Side-chain swaps in a minibinder against an Archangium COMM domain protein

A tryptophan on a β-strand was the landmark of this site on the target, a COMM domain-containing protein from Archangium. Around it lay an acidic loop, a strand bearing tyrosine and arginine, and a loop of mostly small residues.

Target sequence: MTGDGLRLRFQQDDDGTGELHASVRSQGFSGQGSAWFGAEQLERFASALAAYPLTEEARAGLAGGYWRDNRLEQVHLAISAYPLDSAGHIGVRVRVATTVSPSDRPQSQHVTEVELQTTYHELELFSRQLREHLAGEREDAVLRADTRT

Starting 64-residue minibinder: MSEEEIKLNEETFKELIEEMKKAGVNVDEEQVKKDFLNAMEASGLATKKFLKQLKTLIEAAESQ

Modelled complex:
């Protein structure tokens, strides 16, 4: 990856869960984060990324961290894809953050949150790479940001 | 979730609570137990994710 983008790597356990590691870079901002997911959640996310068209109501999304009462109490990783315009430009909002223990101040959390701008073509490639990665056929999945001006 | 899986998850939870105490993590144990029981009521997968998320919080405290 020679520029801005998002890299995902799922480190799967033998119980249907795994840790999804994300790294993101956009215009001088970068960060890393991870969260636990079910493999089925990631399969559904990959399928949602390949949907055409994406809408504001039917966004492709994934979020993880520490859950309490069916709410995400502390976000460690969140990804959302949505249309930016009618010309096929897609926004992918990525939040990655450190884990903060209950003994620490919430303000000590380090956060990187960016919007990658990409295309349906790149999103379809990313979806396929993610499915291949979940099947053990690739080491990661990479979404390249659109660098055209 | 099988009875055997329930017992293993309960043992794991108790071990994590003891790890939190040893690490000096000040948590509301009643609330954390409620969260664990809710996860178990939801599914075996939710329980496994909850326990791993809890361990991640403990590891953050231990890393200083």
């Amino acid at each position: 990856m020679t520029g801005d983008g998002l890299r995902l790597r799922f480190q799967q356990d033998d119980d249907g869960t795994g840790e999804l590691h994300a790294s993101v870079r956009s215009q001088g901002f970068s960060g890393q984060g991870s969260a636990w997911f079910g493999a089925e959640q990631l399969e559904r996310f990959a399928s949602a990324l390949a949907a055409y068209p994406l809408t504001e109501e039917a966004r492709a999304g994934l979020a993880g961290g520490y859950w309490r009462d069916n709410r995400l109490e502390q976000v460690h990783l969140a990804i959302s894809a949505y249309p930016l315009d009618s010309a096929g430009h897609i926004g992918v909002r990525v939040r990655v953050a450190t884990t903060v223990s209950p003994s620490d101040r919430p303000q000590s959390q380090h956060v990187t949150e960016v919007e990658l701008q990409t295309t349906y073509h790149e999103l379809e490639l990313f979806s396929r790479q993610l499915r291949e990665h979940l099947a053990g056929e690739r080491e990661d999945a990479v979404l390249r940001a659109d660098t055209r001006t | 979730m099988s009875e055997e899986e329930i017992k293993l998850n309960e043992e794991t939870f108790k071990e994590l609570i003891e790890e939190m105490k040893k690490a000096g993590v000040n948590v509301d144990e009643e609330q954390v137990k409620k969260d664990f029981l809710n996860a178990m009521e939801a599914s075996g997968l939710a329980t496994k994710k909850f326990l791993k998320q809890l361990k991640t919080l403990i590891e953050a405290a231990e890393s200083q």

Nothing was measured; all structures and outcomes here were computed predictions.

The binder's third helix lay across the target's W36 and its surroundings, its second helix approached the target's R68, and the loop before that helix met the target's P102 and S103. Each mutant carried one binder swap, made on the running best and compared with it, beginning with the starting design.

Mutant 1. T56→V was probably a neutral change for predicted binding. Threonine in the third helix had hydrogen-bonded to the target's W36 and rested against its T99. Valine, similar in shape but lacking the hydroxyl, kept only the T99 contact, suggesting that the bond added little here. The running best was unchanged.

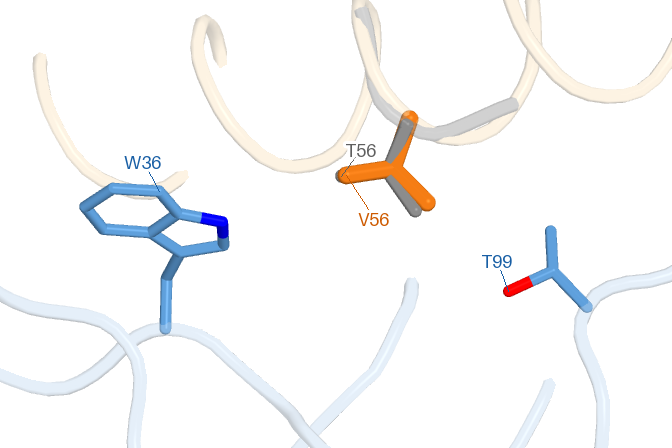
T56→V beside target W36 and T99, with the old side chain gray, the new one orange and target residues blue. Here and below, any dashes link polar atoms that lie close in one sampled model; the discussion ignores those that don't recur across predictions.

Mutant 2. The predicted consequence of D35→N was weakened binding. This second-helix aspartate had formed a salt bridge with the target's R68 while sitting near its like-charged D69. With neutral asparagine, the binder could not be placed reliably, so the attraction probably mattered more than the repulsion.

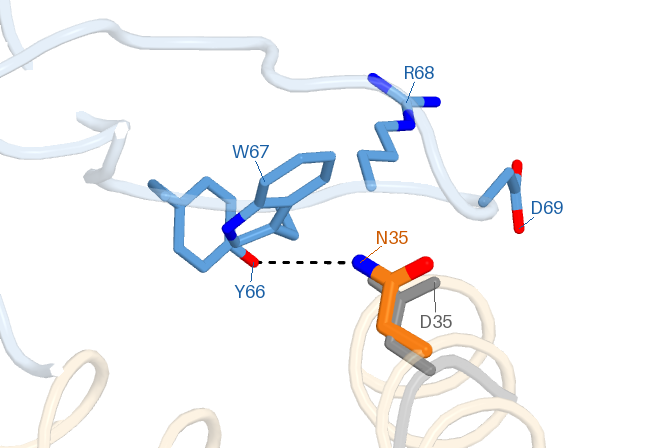
D35→N with target Y66, W67, R68 and D69.

Mutant 3. With Q31→D, the binder was expected to hold the target much as before. Glutamine in the second helix had leaned against the target's R68, and aspartate formed a salt bridge with it. The cost of pulling water from both charges may have offset their attraction. The swap was not kept.

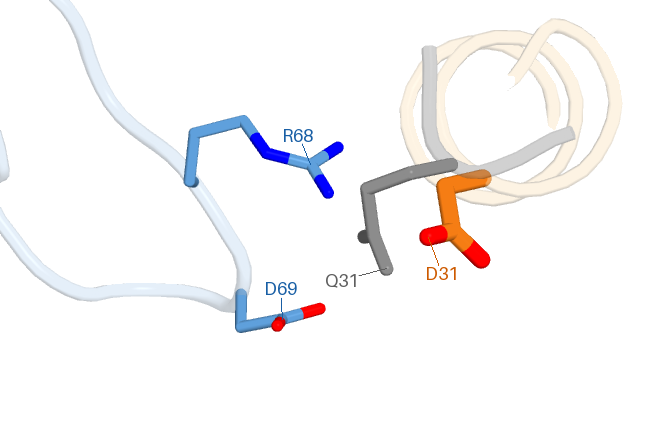
Q31→D with target R68 and D69.

Mutant 4. In a word, the prediction for L45→K was worse, and by a wide margin. Leucine in the third helix had covered the target's T17 and G38, whereas lysine left the binding arrangement uncertain. A charge was presumably a poor substitute for that nonpolar contact.

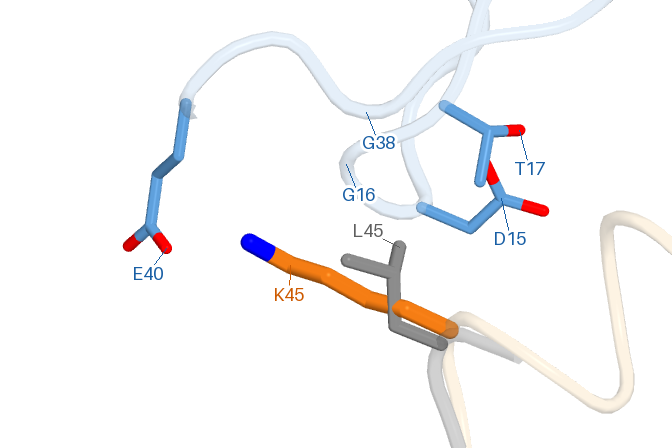
L45→K, overlaid on the earlier design's pose, near target D15, T17 and G38.

Mutant 5. A60→E seemed to hurt modelled binding badly. The small alanine, late in the third helix, had sat against the target's T99. Glutamate gave no dependable complex, perhaps because a long, charged side chain was hard to accommodate where a methyl group had been.

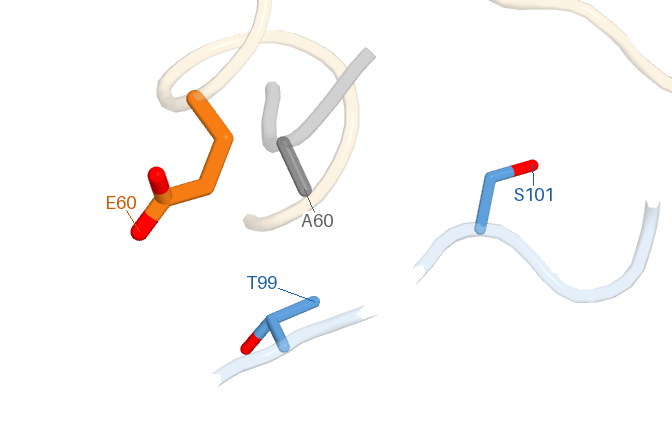
A60→E with target T99 and S101.

Mutant 6. N26→E was computed to be a roughly neutral change. The binder's loop asparagine had made a backbone hydrogen bond to the target's S103, while glutamate only brushed that serine and the adjacent P102. The bond apparently counted for little in this setting, and the starting design remained the running best.

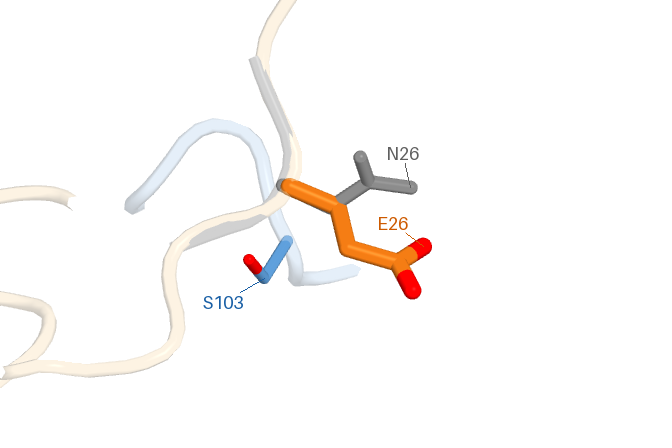
N26→E with target S103.

Mutant 7. The predicted consequence of K49→L was greatly strengthened binding. Lysine in the third helix had lain against the target's T17 and F37 and hydrogen-bonded to its Q41. Leucine gave up that bond, kept the other contacts and also reached the target's W36. A compact, uncharged side chain probably suited this aromatic patch better. The binder's loop shifted too: V25 left the target's P102, and N26 exchanged its earlier bond for a hydrogen-bond network with the target's S101, S103 and D104. This mutant became the running best.

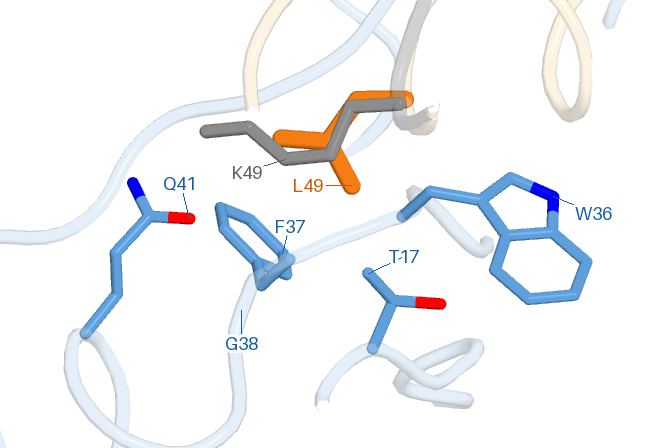
K49→L with target T17, W36, F37 and Q41.

Mutant 8. With D28→E, the binder was predicted to bind less avidly. In the running best, this loop aspartate made a backbone hydrogen bond to the target's S103. Glutamate merely grazed the target's R68, and the binder's N26 network disappeared. Since the charge was unchanged, the extra length may have unsettled the loop.

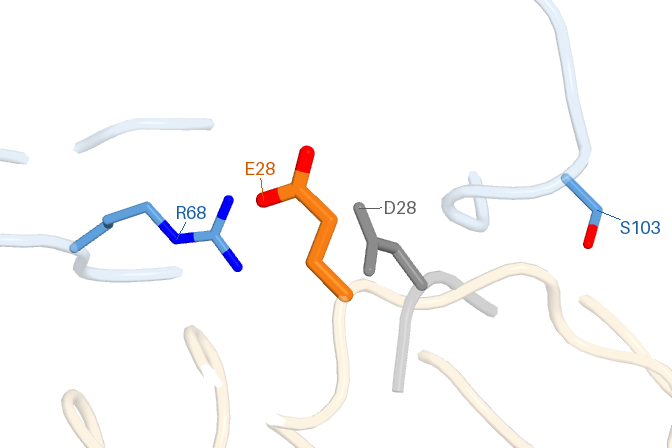
D28→E with target R68 and S103.

Mutant 9. Summed up briefly, the prediction for L49→F was much worse. Phenylalanine met the same target residues as leucine, T17, W36 and F37, but the binder's K48 lost its packing against target T17, as did Q53 against target G65. The larger, rigid ring may have nudged the third helix out of its seat.

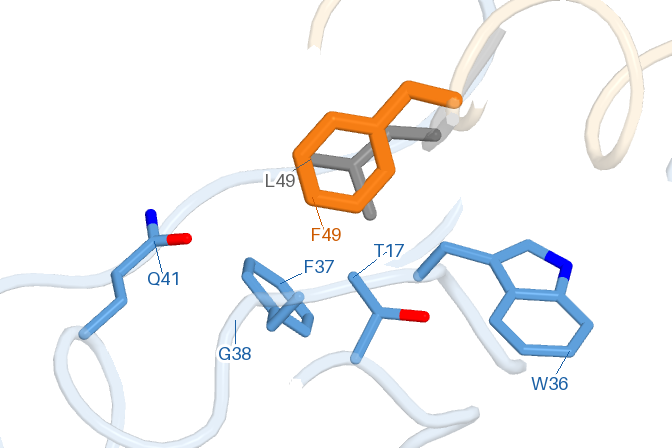
L49→F with target T17, W36, F37 and Q41.

Mutant 10. Q31→W appeared to do serious harm to computed binding. Tryptophan still lay against the target's R68, but the binder's loop traded its N26 network for contacts from G24, V25 and V27 to the target's P102 and S103. Given that aspartate had been tolerated here, bulk was the likely problem.

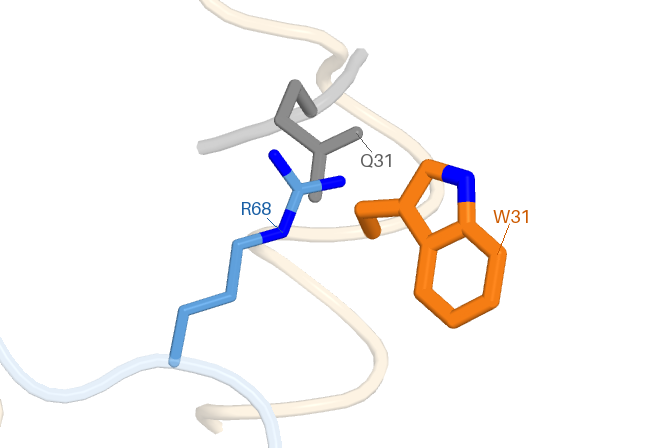
Q31→W with target R68.

Mutant 11. Q53→L probably made a far worse binder, according to the prediction. Glutamine in the third helix had nestled against the target's G65 and Y66, and with leucine no trustworthy placement emerged. Glycine leaves its backbone accessible, which may favor a slender, polar neighbor over a branched hydrocarbon.

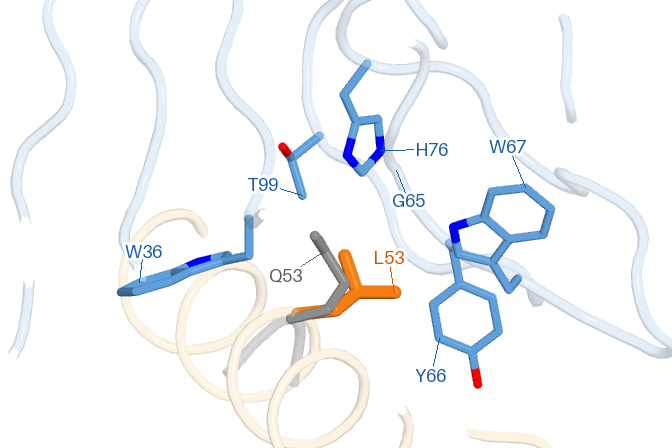
Q53→L, overlaid on the earlier design's pose, near target W36, G65 and Y66.

Mutant 12. The modelled consequence of K48→Y was sharply weakened binding. This third-helix lysine had hydrogen-bonded to the backbone of the target's D15 and rested on its T17. Tyrosine only leaned against D15. A flexible, positive side chain was presumably the better match for the acidic loop.

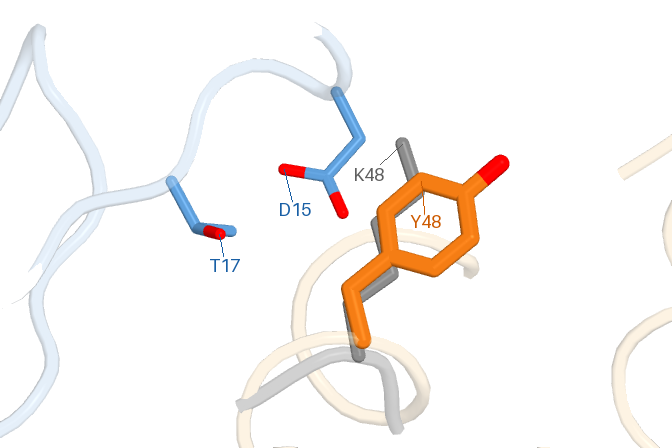
K48→Y with target D15 and T17.

Mutant 13. With D28→S, the binder was expected to hold the target less tightly. The backbone hydrogen bond to the target's S103 vanished, serine found no lasting partner, and the binder's N26 network was lost. Both a longer and a smaller replacement had now fallen short, suggesting that aspartate helped to shape the loop.

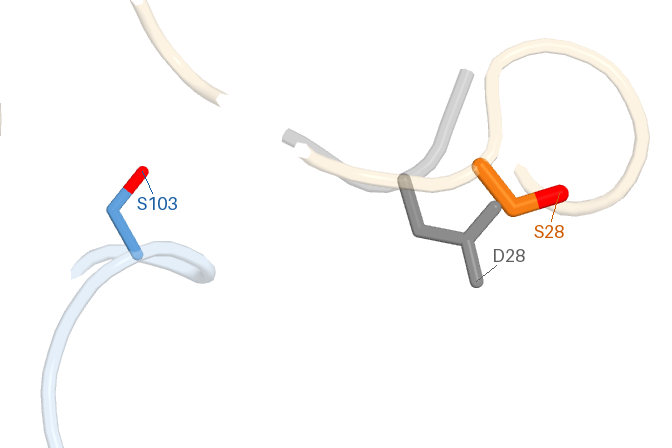
D28→S with target S103.

Mutant 14. The one-word prediction for V32→M was worse. Valine in the second helix had scarcely reached the target's Y66, and methionine only skimmed that tyrosine and the nearby R68. These faint contacts did not explain the result, although the binder's N26 network was again missing and its D35 sat near the target's like-charged D69.

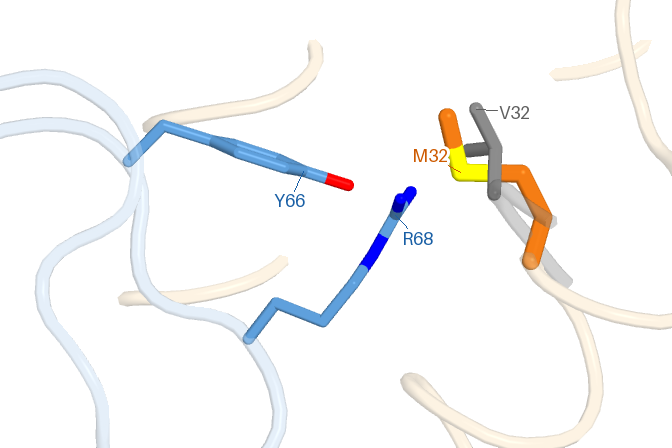
V32→M with target Y66 and R68.

Mutant 15. N26→L seemed to hurt predicted binding. Asparagine had tied the binder's loop to the target's S101, S103 and D104. Leucine, similar in size but without a hydrogen-bonding side chain, made no persistent contact. The binder's D28 also lost its bond to target S103, and its D35 and F50 lost interactions with target Y66, so the asparagine may have steadied more than its own loop.

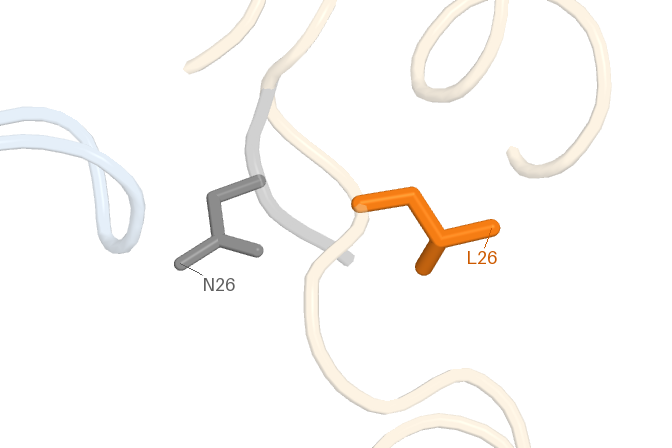
N26→L, with the old binder overlaid on the new pose and no target residue close enough to draw.

Mutant 16. A60→V probably made a better binder, going by the prediction. Like alanine, valine sat against the target's T99, and its extra methyl groups may have filled the space more fully without glutamate's length or charge. The contacts alone did not explain the gain, since the binder's T56 lost touch with target T99, and its L57 with target Y66 and P102. This mutant, carrying K49→L/A60→V, became the running best.

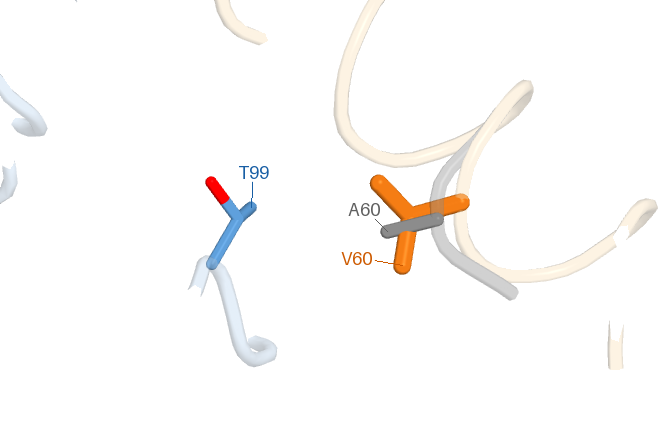
A60→V with target T99.

Mutant 17. The computed consequence of D35→F was much weaker binding. Aspartate had hydrogen-bonded to the target's Y66 and formed a salt bridge with its R68. Phenylalanine lay along the target's W67, R68 and D69 but could supply neither bond, and the binder's N26 network was lost too. Together with the asparagine swap, this pointed to a need for negative charge here.

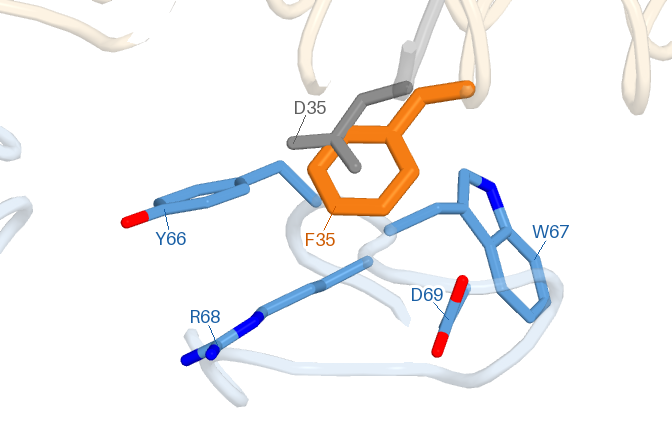
D35→F with target Y66, W67, R68 and D69.

Mutant 18. With V25→F, the binder was predicted to grip the target less firmly. This loop position went from a glancing contact with the target's S101 to an equally faint one with its S103. The binder's Q53 and L57 gained contacts with target W36 and Y66, respectively, but the N26 network came apart, which may have outweighed them.

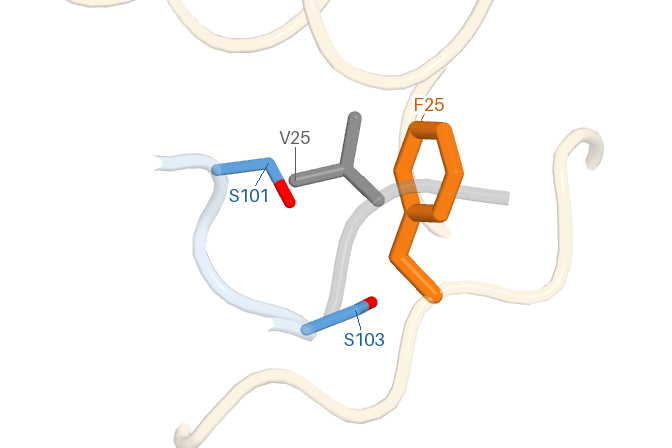
V25→F with target S101 and S103.

Mutant 19. In short, the prediction for K52→L was far worse. Lysine in the third helix had formed salt bridges with the target's D13 and D15, hydrogen-bonded to its T17 and stretched along its W36. Leucine could imitate only the hydrocarbon stem, and the complex could no longer be modelled with confidence. Losing the charged tip was the likely cause.

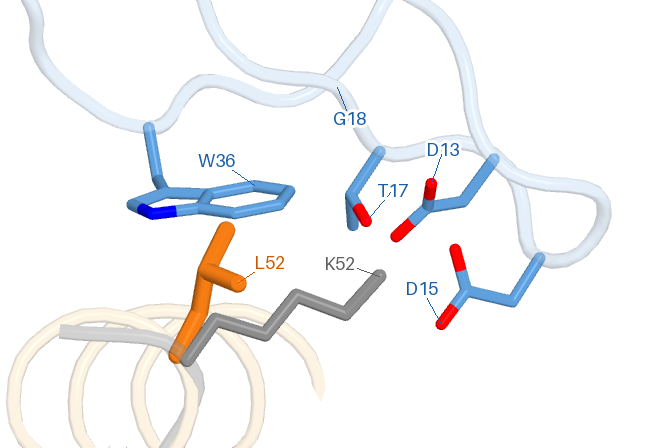
K52→L, overlaid on the earlier design's pose, near target D13, D15, T17 and W36.

The best design overall was mutant 16, K49→L/A60→V, which ranked far above the start and had a confidently predicted interface.

Its sequence: MSEEEIKLNEETFKELIEEMKKAGVNVDEEQVKKDFLNAMEASGLATKLFLKQLKTLIEVAESQ

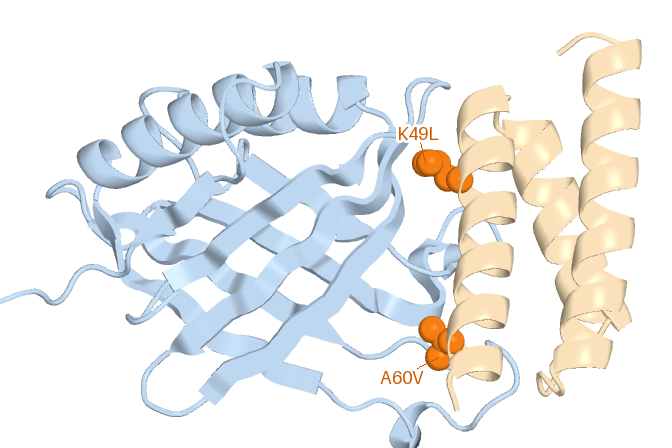
The whole final complex, with the target pale blue, the binder pale orange and the side chains from K49→L/A60→V as orange spheres.

The predictions favored a binder whose third helix offered modest nonpolar side chains in the appropriate places: leucine at 49 against the target's T17, W36 and F37, and valine at 60 against its T99. On the same helix they favored keeping leucine at 45, lysines at 48 and 52 facing the target's acidic loop, and glutamine at 53 beside its G65 and Y66. Elsewhere on the binder, they preferred aspartate at 35 for the target's Y66 and R68, and asparagine at 26 with aspartate at 28 for the target's loop from S101 to D104. Binder positions 31 and 56 tolerated aspartate and valine, respectively, at least in the starting design.

The predictions argued against adding charge at binder positions 45 or 60, removing it at 35, 48 or 52, placing leucine at 26 or 53, and adding bulk at 25, 31, 32 or 49. Every aromatic replacement ranked lower, as did every mutant that lost the binder's N26 network, though that loss was never separated from other effects. Overall, the models favored a close nonpolar fit with the surrounding salt bridges and loop hydrogen bonds left intact.